The target is segregation and condensation protein B, from unclassified Spirochaetota.

Target sequence: MGEGVSNRTVQLVEALLFLENGPVNIKYLSQVTGEKREFVKEAVALIGERLRRCESSLTVIENEKGDYQLAVIPELYEILGKRYDTRKKLSLSPQALETLAIIAYKQPITRTEIEKIRGVGVGHILRLLLEHEMIRICGKKDVPGKPALYATTKNFLKFFGLLSLRDLPSLSEFERG

Starting binder: MKEALEYLKEITDDEELKEIIEEILETGIDPEDPEFKKARERLMEFASRAVNSPDYDSNGQGLIIFYAMMLVVAGIKR

Backbone model:
Amino acid sequence: MGEGVSNRTVQLVEALLFLENGPVNIKYLSQVTGEKREFVKEAVALIGERLRRCESSLTVIENEKGDYQLAVIPELYEILGKRYDTRKKLSLSPQALETLAIIAYKQPITRTEIEKIRGVGVGHILRLLLEHEMIRICGKKDVPGKPALYATTKNFLKFFGLLSLRDLPSLSEFERG
Amino acid sequence: MKEALEYLKEITDDEELKEIIEEILETGIDPEDPEFKKARERLMEFASRAVNSPDYDSNGQGLIIFYAMMLVVAGIKR
């Protein structure tokens, strides 16, 4: 048992790394577990050590942003080839692209407004788009609750080969039909 | 929308995209038509594959892909 971090916390961090199936930042891990960041780092280190000791096919890696994720050990990549790549890469599902388009044309816009247009929840998509810096929070709407307003970024412009938002195809008012 | 779809078909040299657009136009662009919904889903799947491709070229394909996205979003009346 590591001093200062409980086995339950280690289990929660490991479960989150598994369930999120991708890079997870330390702030998120701290929020969900209710632990200080230093204890989360200790838990991640313990998980990695346990995986190594048991000669697991898995390990914990840290990316340039300091995010953590479970990954297959490098030795097995040659055997498995690129068929299974655990490194983070930009992957925009049809639903994510639709949400991104709504933001591009109706920004600044809140999550609730996006959900009204989409008819479904978009929380996970907004998280993905924020993580890849395709969108940003540009303010808060002056109504009760002060919800975040979303807008596109310079990275969005570069990704689609646009010089400015004025290069978007004209759509007089992108609203309800 | 029909005008926008025909414009997109004219500016693209991608045969698969042209085929998808023709499919949409053949359905009469009726939001309640299952064939229109299927073709629209095909368009978004095309866009997703294109932007996720290792060969994706933002200078040549980005604006065309975004036109496809815009047409789908503009067609969502509900």
């Amino acid at each position: 048992m590591g001093e200062g971090v409980s086995n339950r916390t280690v289990q929660l961090v490991e479960a989150l790394l598994f369930l999120e199936n991708g890079p997870v930042n330390i702030k998120y891990l701290s929020q969900v577990t209710g632990e200080k960041r230093e204890f989360v780092k200790e838990a991640v280190a313990l998980i990695g050590e346990r995986l190594r000791r048991c000669e697991s096919s898995l390990t914990v890696i840290e990316n340039e942003k300091g995010d953590y994720q479970l990954a297959v050990i490098p030795e097995l990549y040659e055997i498995l080839g690129k068929r299974y790549d655990t490194r983070k890469k930009l992957s925009l599902s049809p639903q994510a692209l639709e949400t991104l388009a709504i933001i591009a044309y109706k920004q600044p816009i809140t999550r609730t407004e996006i959900e009204k247009i989409r008819g479904v929840g978009v929380g996970h998509i907004l998280r993905l788009l924020l993580e890849h810096e395709m969108i940003r929070i540009c303010g808060k709407k002056d109504v009760p609750g002060k919800p975040a307003l979303y807008a596109t970024t310079k990275n969005f412009l570069k990704f689609f080969g646009l010089l400015s938002l004025r290069d978007l195809p004209s759509l007089s008012e992108f609203e309800r039909g | 929308m029909k005008e926008a779809l025909e414009y997109l078909k004219e500016i693209t040299d991608d045969e698969e995209l042209k085929e998808i657009i023709e499919e949409i136009l053949e359905t009469g662009i009726d939001p309640e038509d299952p064939e229109f919904k299927k073709a629209r889903e095909r368009l978004m799947e095309f866009a997703s594959r294109a932007v996720n491709s290792p060969d994706y070229d933002s200078n040549g394909q980005g604006l065309i892909i975004f036109y496809a996205m815009m047409l789908v979003v503009a067609g969502i009346k509900r």

Every structure and every change in binding described here is predicted, not measured.

What happens when the starting binder, the first baseline, takes phenylalanine in place of Ala47 and valine in place of Gly62? Predicted affinity is far lower, and no reliable complex emerges. Ala47 in binder helix 3 only grazes target Leu97, as Gly62 in helix 4 does target Phe160. These sites may lack room for larger side chains.

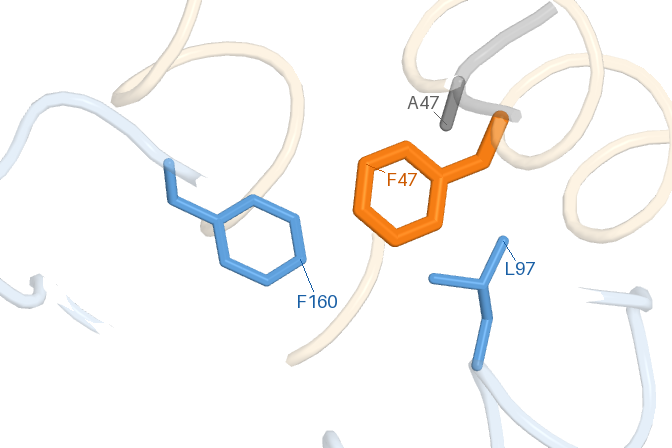
Phenylalanine in place of Ala47 near target Leu97 and Phe160, with the old side chain gray, the new one orange and target residues blue. Only one of the repeated predictions is pictured each time, with dashes for its possible hydrogen bonds; some don't hold up in repeat predictions, and the text doesn't count them.

How does the binder fare with asparagine in place of Asp33, lysine in place of Ser48 and proline in place of Phe66? Computed binding goes down sharply, leaving the pose uncertain. Asp33 is in a loop off the interface, but Ser48 hydrogen-bonds to the backbone of target Leu92, and Phe66 rests among target Ala104, Tyr105, Phe156, Phe160 and Leu168. Proline gives up that ring and probably disrupts helix 4.

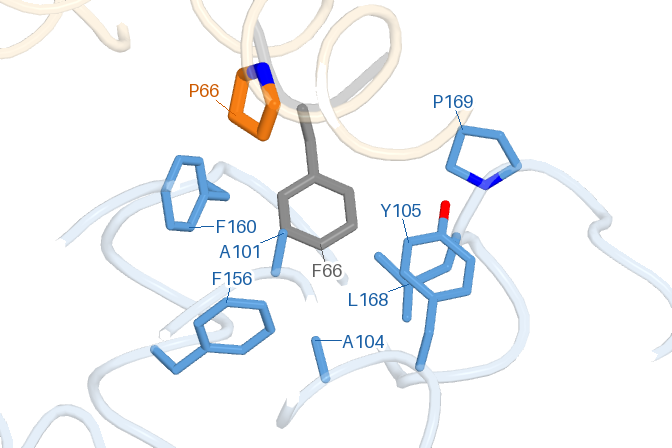
Proline in place of Phe66, overlaid on the earlier pose near target Tyr105, Phe156, Phe160 and Leu168.

What about arginine in place of Val51 and asparagine in place of Ser58? The predicted effect is strongly negative, with no dependable pose. Ser58 merely skirts target residues 158 to 161, whereas Val51 nestles against target Leu92, Leu97 and Phe159, an oily patch likely to resist a charge.

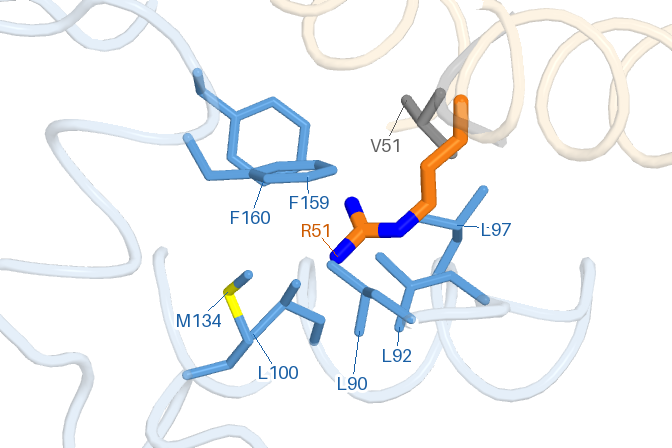
Arginine in place of Val51, overlaid on the earlier pose near target Leu92, Leu97 and Phe159.

What comes of lysine in place of Met44, glutamine in place of Ala47, isoleucine in place of Val51 and methionine in place of Tyr56? Predicted affinity is much lower, and the binder cannot be placed with certainty. In the baseline, Met44 lies across target Pro94, Leu97 and Glu98, and the loop residue Tyr56 leans on target Phe159 and hydrogen-bonds to its backbone. Methionine lacks tyrosine's hydroxyl, but any of these mutations could contribute.

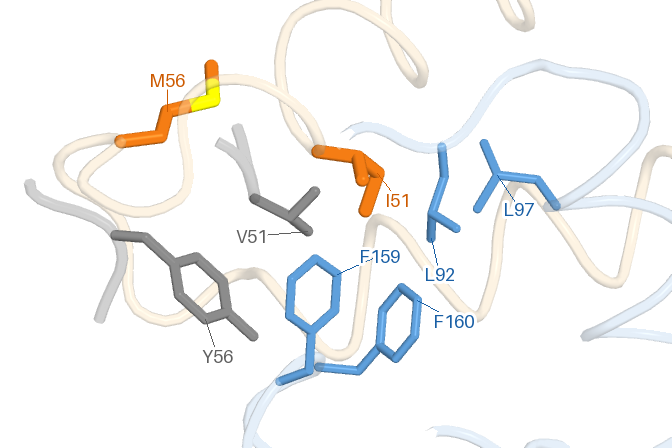
Isoleucine in place of Val51 and methionine in place of Tyr56, near target Leu92, Leu97, Phe159 and Phe160.

Where does a round with glycine in place of Ala47, histidine in place of Tyr56, leucine in place of Phe66 and glutamine in place of Arg78 lead? Computed binding goes down, again without a trustworthy complex. Two contacting aromatic residues become smaller, and glycine may loosen helix 3. Arg78, at the binder's tail, has no lasting contact to lose.

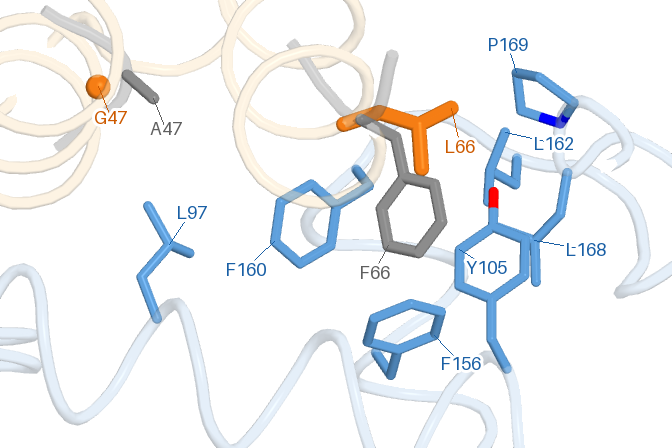
Leucine in place of Phe66 and glycine in place of Ala47, near target Leu97, Phe156, Phe160 and Leu168.

What do serine in place of Gly75 and leucine in place of Lys77 do? Predicted affinity is far higher, and this becomes the baseline. Neither original residue, late in helix 4, holds the target. Leu77 now meets target Tyr105, Lys106 and Ile117, plausibly adding nonpolar contact while removing a like charge near Lys106. Ser75 stays off the interface but may steady the helix.

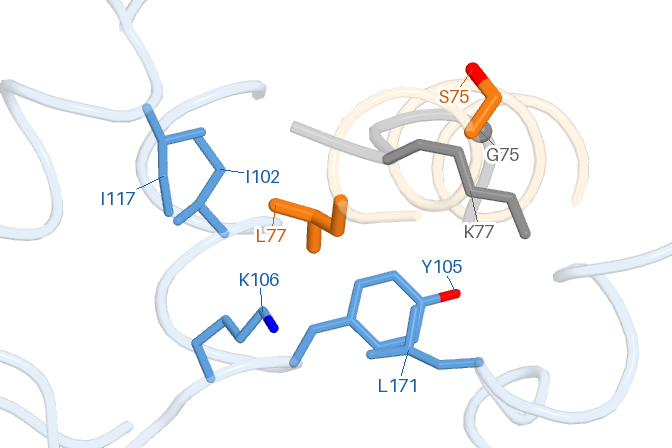
Leucine in place of Lys77 and serine in place of Gly75, with the old binder overlaid on the new pose near target Tyr105, Lys106 and Ile117.

How do leucine in place of Ala47 and phenylalanine in place of Val51 work out? The predicted effect is heavily negative. Leu47 still only brushes target Leu97. Phe51 keeps target Leu92 and Phe159 and reaches Leu90 and Phe160, but loses Leu97, while binder Met70 leaves target Ala101. The extra bulk may shift how the binder sits.

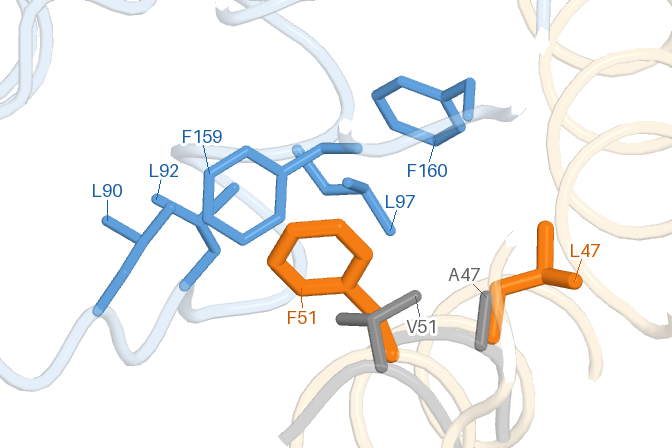
Phenylalanine in place of Val51 and leucine in place of Ala47, near target Leu90, Leu92, Leu97 and Phe159.

What follows from phenylalanine in place of Tyr7 and arginine in place of Val51? Computed binding goes down steeply, and the pose is unresolved. Tyr7 in helix 1 has no regular contact with the target, so suspicion falls again on a long, charged side chain in Val51's nonpolar site.

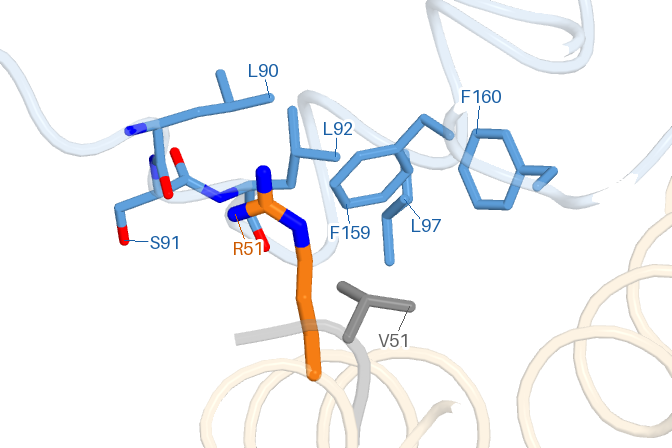
Arginine in place of Val51, overlaid on the earlier pose near target Leu92, Leu97 and Phe159.

What if the binder has arginine in place of Met44, alanine in place of Val51, glutamate in place of Phe66 and tyrosine in place of Arg78? Predicted affinity is far lower, with no convincing pose. Arg78 only skims target Phe174 and Glu175, but the other mutations shrink or charge nonpolar contact residues. Glutamate seems especially ill suited to Phe66's pocket of target Phe156, Phe160, Leu162 and Leu168.

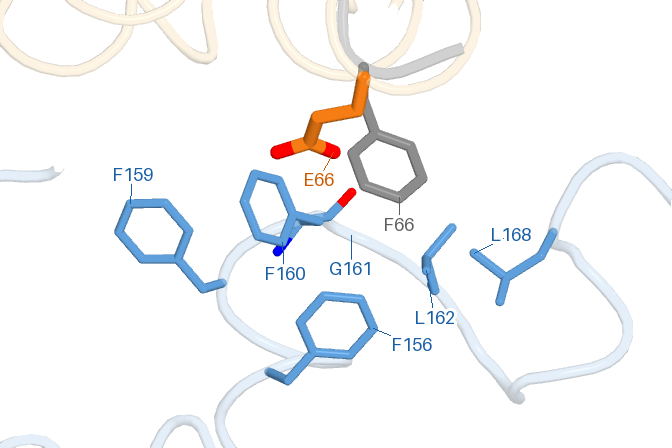
Glutamate in place of Phe66, overlaid on the earlier pose near target Phe156, Phe160, Leu162 and Leu168.

And arginine in place of Met44 with glycine in place of Ser48? The predicted effect is severely negative, and no clear binding mode appears. Both original residues touch target Pro94. Arginine might suit nearby target Glu98, but probably covers Pro94 and Leu97 less well, and glycine has no side chain to hydrogen-bond with Leu92.

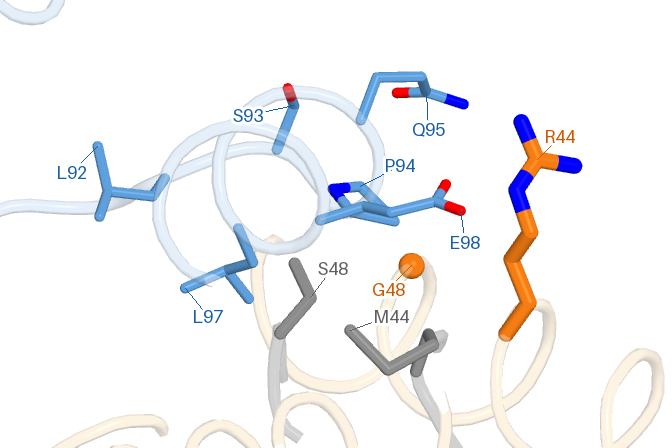
Arginine in place of Met44 and glycine in place of Ser48, near target Leu92, Pro94, Leu97 and Glu98.

What results from arginine in place of Lys38, lysine in place of Glu41, lysine in place of Ser48 and alanine in place of Met70? Computed binding goes down a long way. Binder positions 38 and 41 stay clear of the target. Lys48 still touches target Pro94 but loses the hydrogen bond to Leu92, a plausible cost. Ala70 stays beside target Tyr105 and gains Phe174, but gives up Ala101, Pro169 and a hydrogen bond to Tyr105.

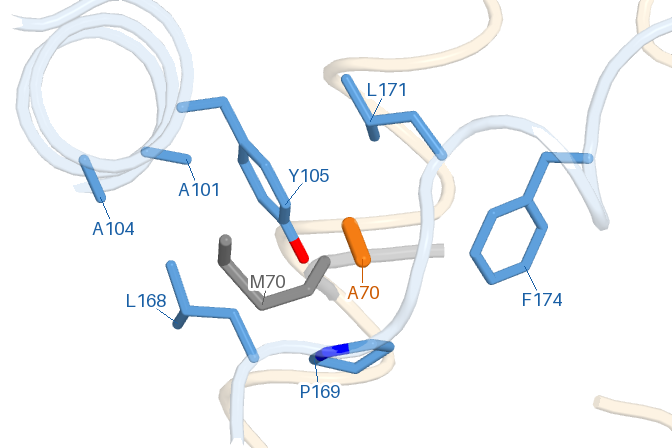
Alanine in place of Met70, near target Ala101, Tyr105, Pro169 and Phe174.

How does the design respond to glutamate in place of Leu25, methionine in place of Phe66, histidine in place of Tyr67 and glutamine in place of Arg78? Predicted affinity is essentially unchanged, so the baseline stands. Met66 stays in the pocket, trading target Leu162 for Tyr105 and Pro169. His67 keeps target Pro169 but drops a hydrogen bond to the Asp167 backbone. Glu25 in helix 2 and Gln78 make no lasting contact. Gains and losses may cancel.

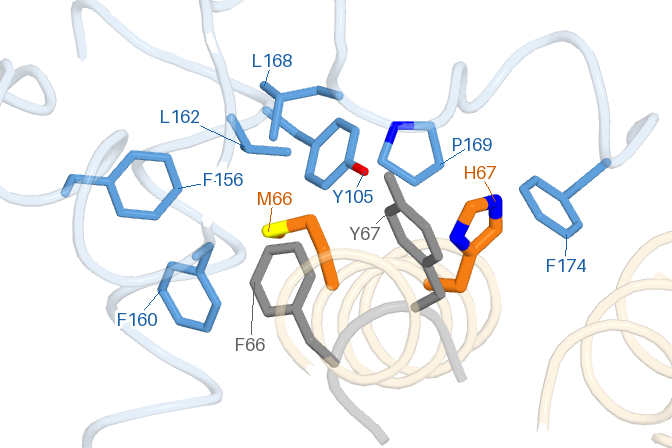
Methionine in place of Phe66 and histidine in place of Tyr67, near target Tyr105, Phe156, Phe160 and Pro169.

What is the effect of leucine in place of Ser48, tryptophan in place of Val51 and tyrosine in place of Leu77? Computed binding goes down greatly, with no credible pose. Leucine cannot replace serine's hydrogen bond to target Leu92, tryptophan probably crowds Val51's site, and tyrosine may fit differently beside target Ile117.

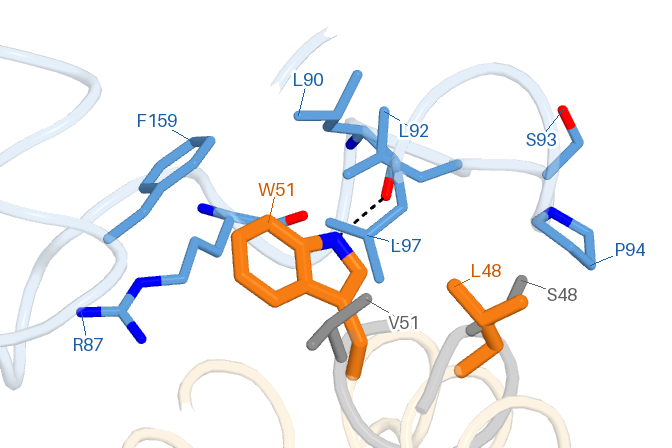
Tryptophan in place of Val51 and leucine in place of Ser48, near target Leu92, Pro94, Leu97 and Phe159.

What does a round with arginine in place of Lys2, asparagine in place of Ala4, phenylalanine in place of Leu71 and glutamine in place of Arg78 bring? The predicted effect is positive, making this the baseline. Asn4 in helix 1 settles against target Phe174, which Ala4 only grazed. Phe71 in helix 4 keeps Phe174 while releasing target Pro169, and Arg2 and Gln78 stay off the interface. Better enclosure of the Phe174 ring may explain the gain, though no mutation is isolated.

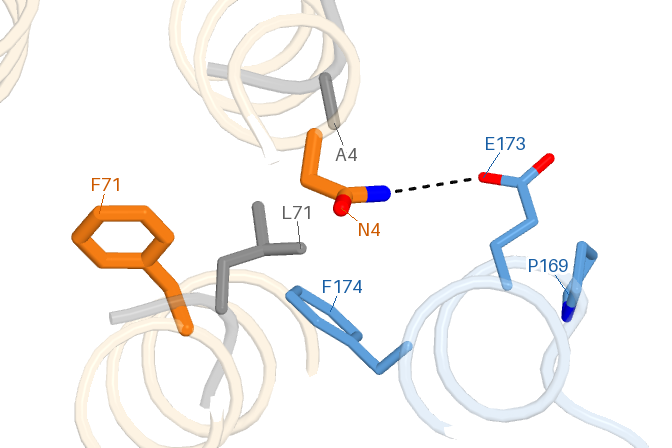
Phenylalanine in place of Leu71 and asparagine in place of Ala4, near target Pro169, Glu173 and Phe174.

What happens with glutamine in place of Asn52 and methionine in place of Phe66? Predicted affinity is lower. Gln52 in helix 3 preserves the contact with target Ser91 and the hydrogen bond to the Leu92 backbone. Met66 loses target Leu162 and Leu165, while binder Met69, Met70 and Ala74 lose target Phe160, Ala101 and Tyr105, respectively. Helix 4 seems to sit less snugly in this combination.

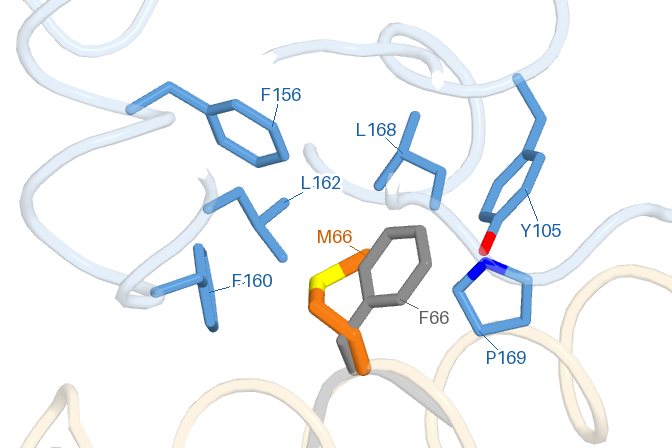
Methionine in place of Phe66, with the old binder overlaid on the new pose near target Phe156, Phe160, Leu162 and Leu168.

What about methionine in place of Phe66, leucine in place of Met69 and alanine in place of Met70? Computed binding goes up, and all three mutations enter the baseline. Met66 exchanges target Leu162 and Leu165 for Tyr105 and Pro169. Leu69 retains target Leu97, Ala101 and Phe160, while Ala70 keeps only Tyr105 and Phe174. Binder Leu63 gains target Pro169, though Ala74 and Leu77 leave Tyr105. Met66 and Ala70 each appeared in losing rounds, so the benefit probably depends on context, perhaps with alanine making room for methionine.

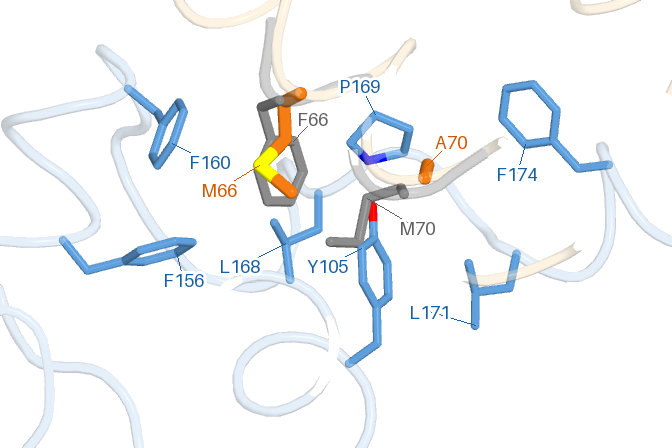
Methionine in place of Phe66 and alanine in place of Met70, near target Tyr105, Phe160, Pro169 and Phe174.

How do proline in place of Ser58 and methionine in place of Leu63 compare? The predicted effect is neutral, and neither is kept. Early in helix 4, Pro58 presses against target Phe159, and Met63 adds target Leu162 to its Pro169 contact. The contacts do not explain why no gain follows.

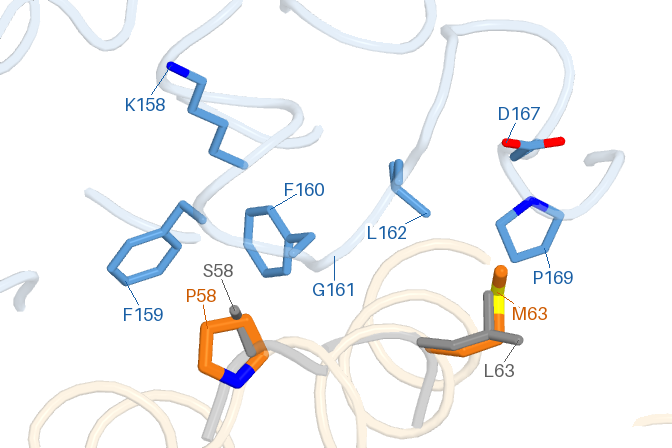
Methionine in place of Leu63 and proline in place of Ser58, near target Phe159, Leu162 and Pro169.

The best design is the baseline from round 16, with a confidently modelled interface and far higher predicted affinity than the start: MRENLEYLKEITDDEELKEIIEEILETGIDPEDPEFKKARERLMEFASRAVNSPDYDSNGQGLIIMYALAFVVASILQ

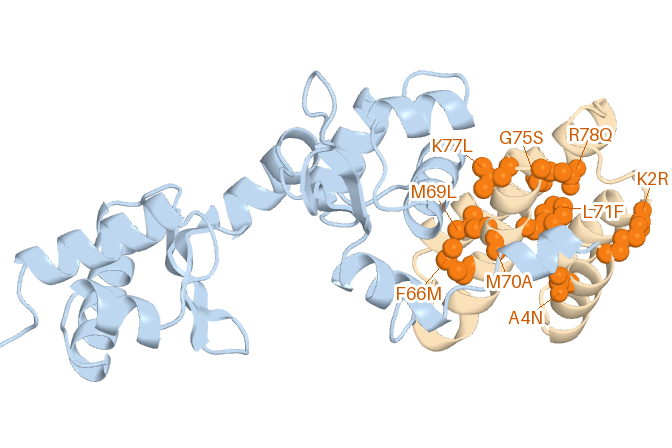
The final complex, with the target pale blue, the binder pale orange and side chains that differ from the start as orange spheres.

So what does this target want from a binder? The predictions favor a largely nonpolar face on helices 3 and 4, edged with hydrogen bonds to the target's backbone. Binder Met44 and the compact Val51 cover the patch around target Leu97. The polar Ser48 and Asn52 bond to target Leu92, and Tyr56 to target Phe159.

Along helix 4, they favor hydrophobic residues at 66 and 69 against target Phe160, best as Met66 and Leu69 together with a small Ala70. Binder Val73 meets target Ala101 and Ile102, Leu77 reaches target Ile117, and Tyr67, Phe71 and Asn4 gather around target Phe174.

Although these mutations were only tried in combination, the predictions argue against charge at binder positions 44, 51 and 66, proline at 66, bulky rings at 51, and replacing Ala47, Ser48 or Tyr56.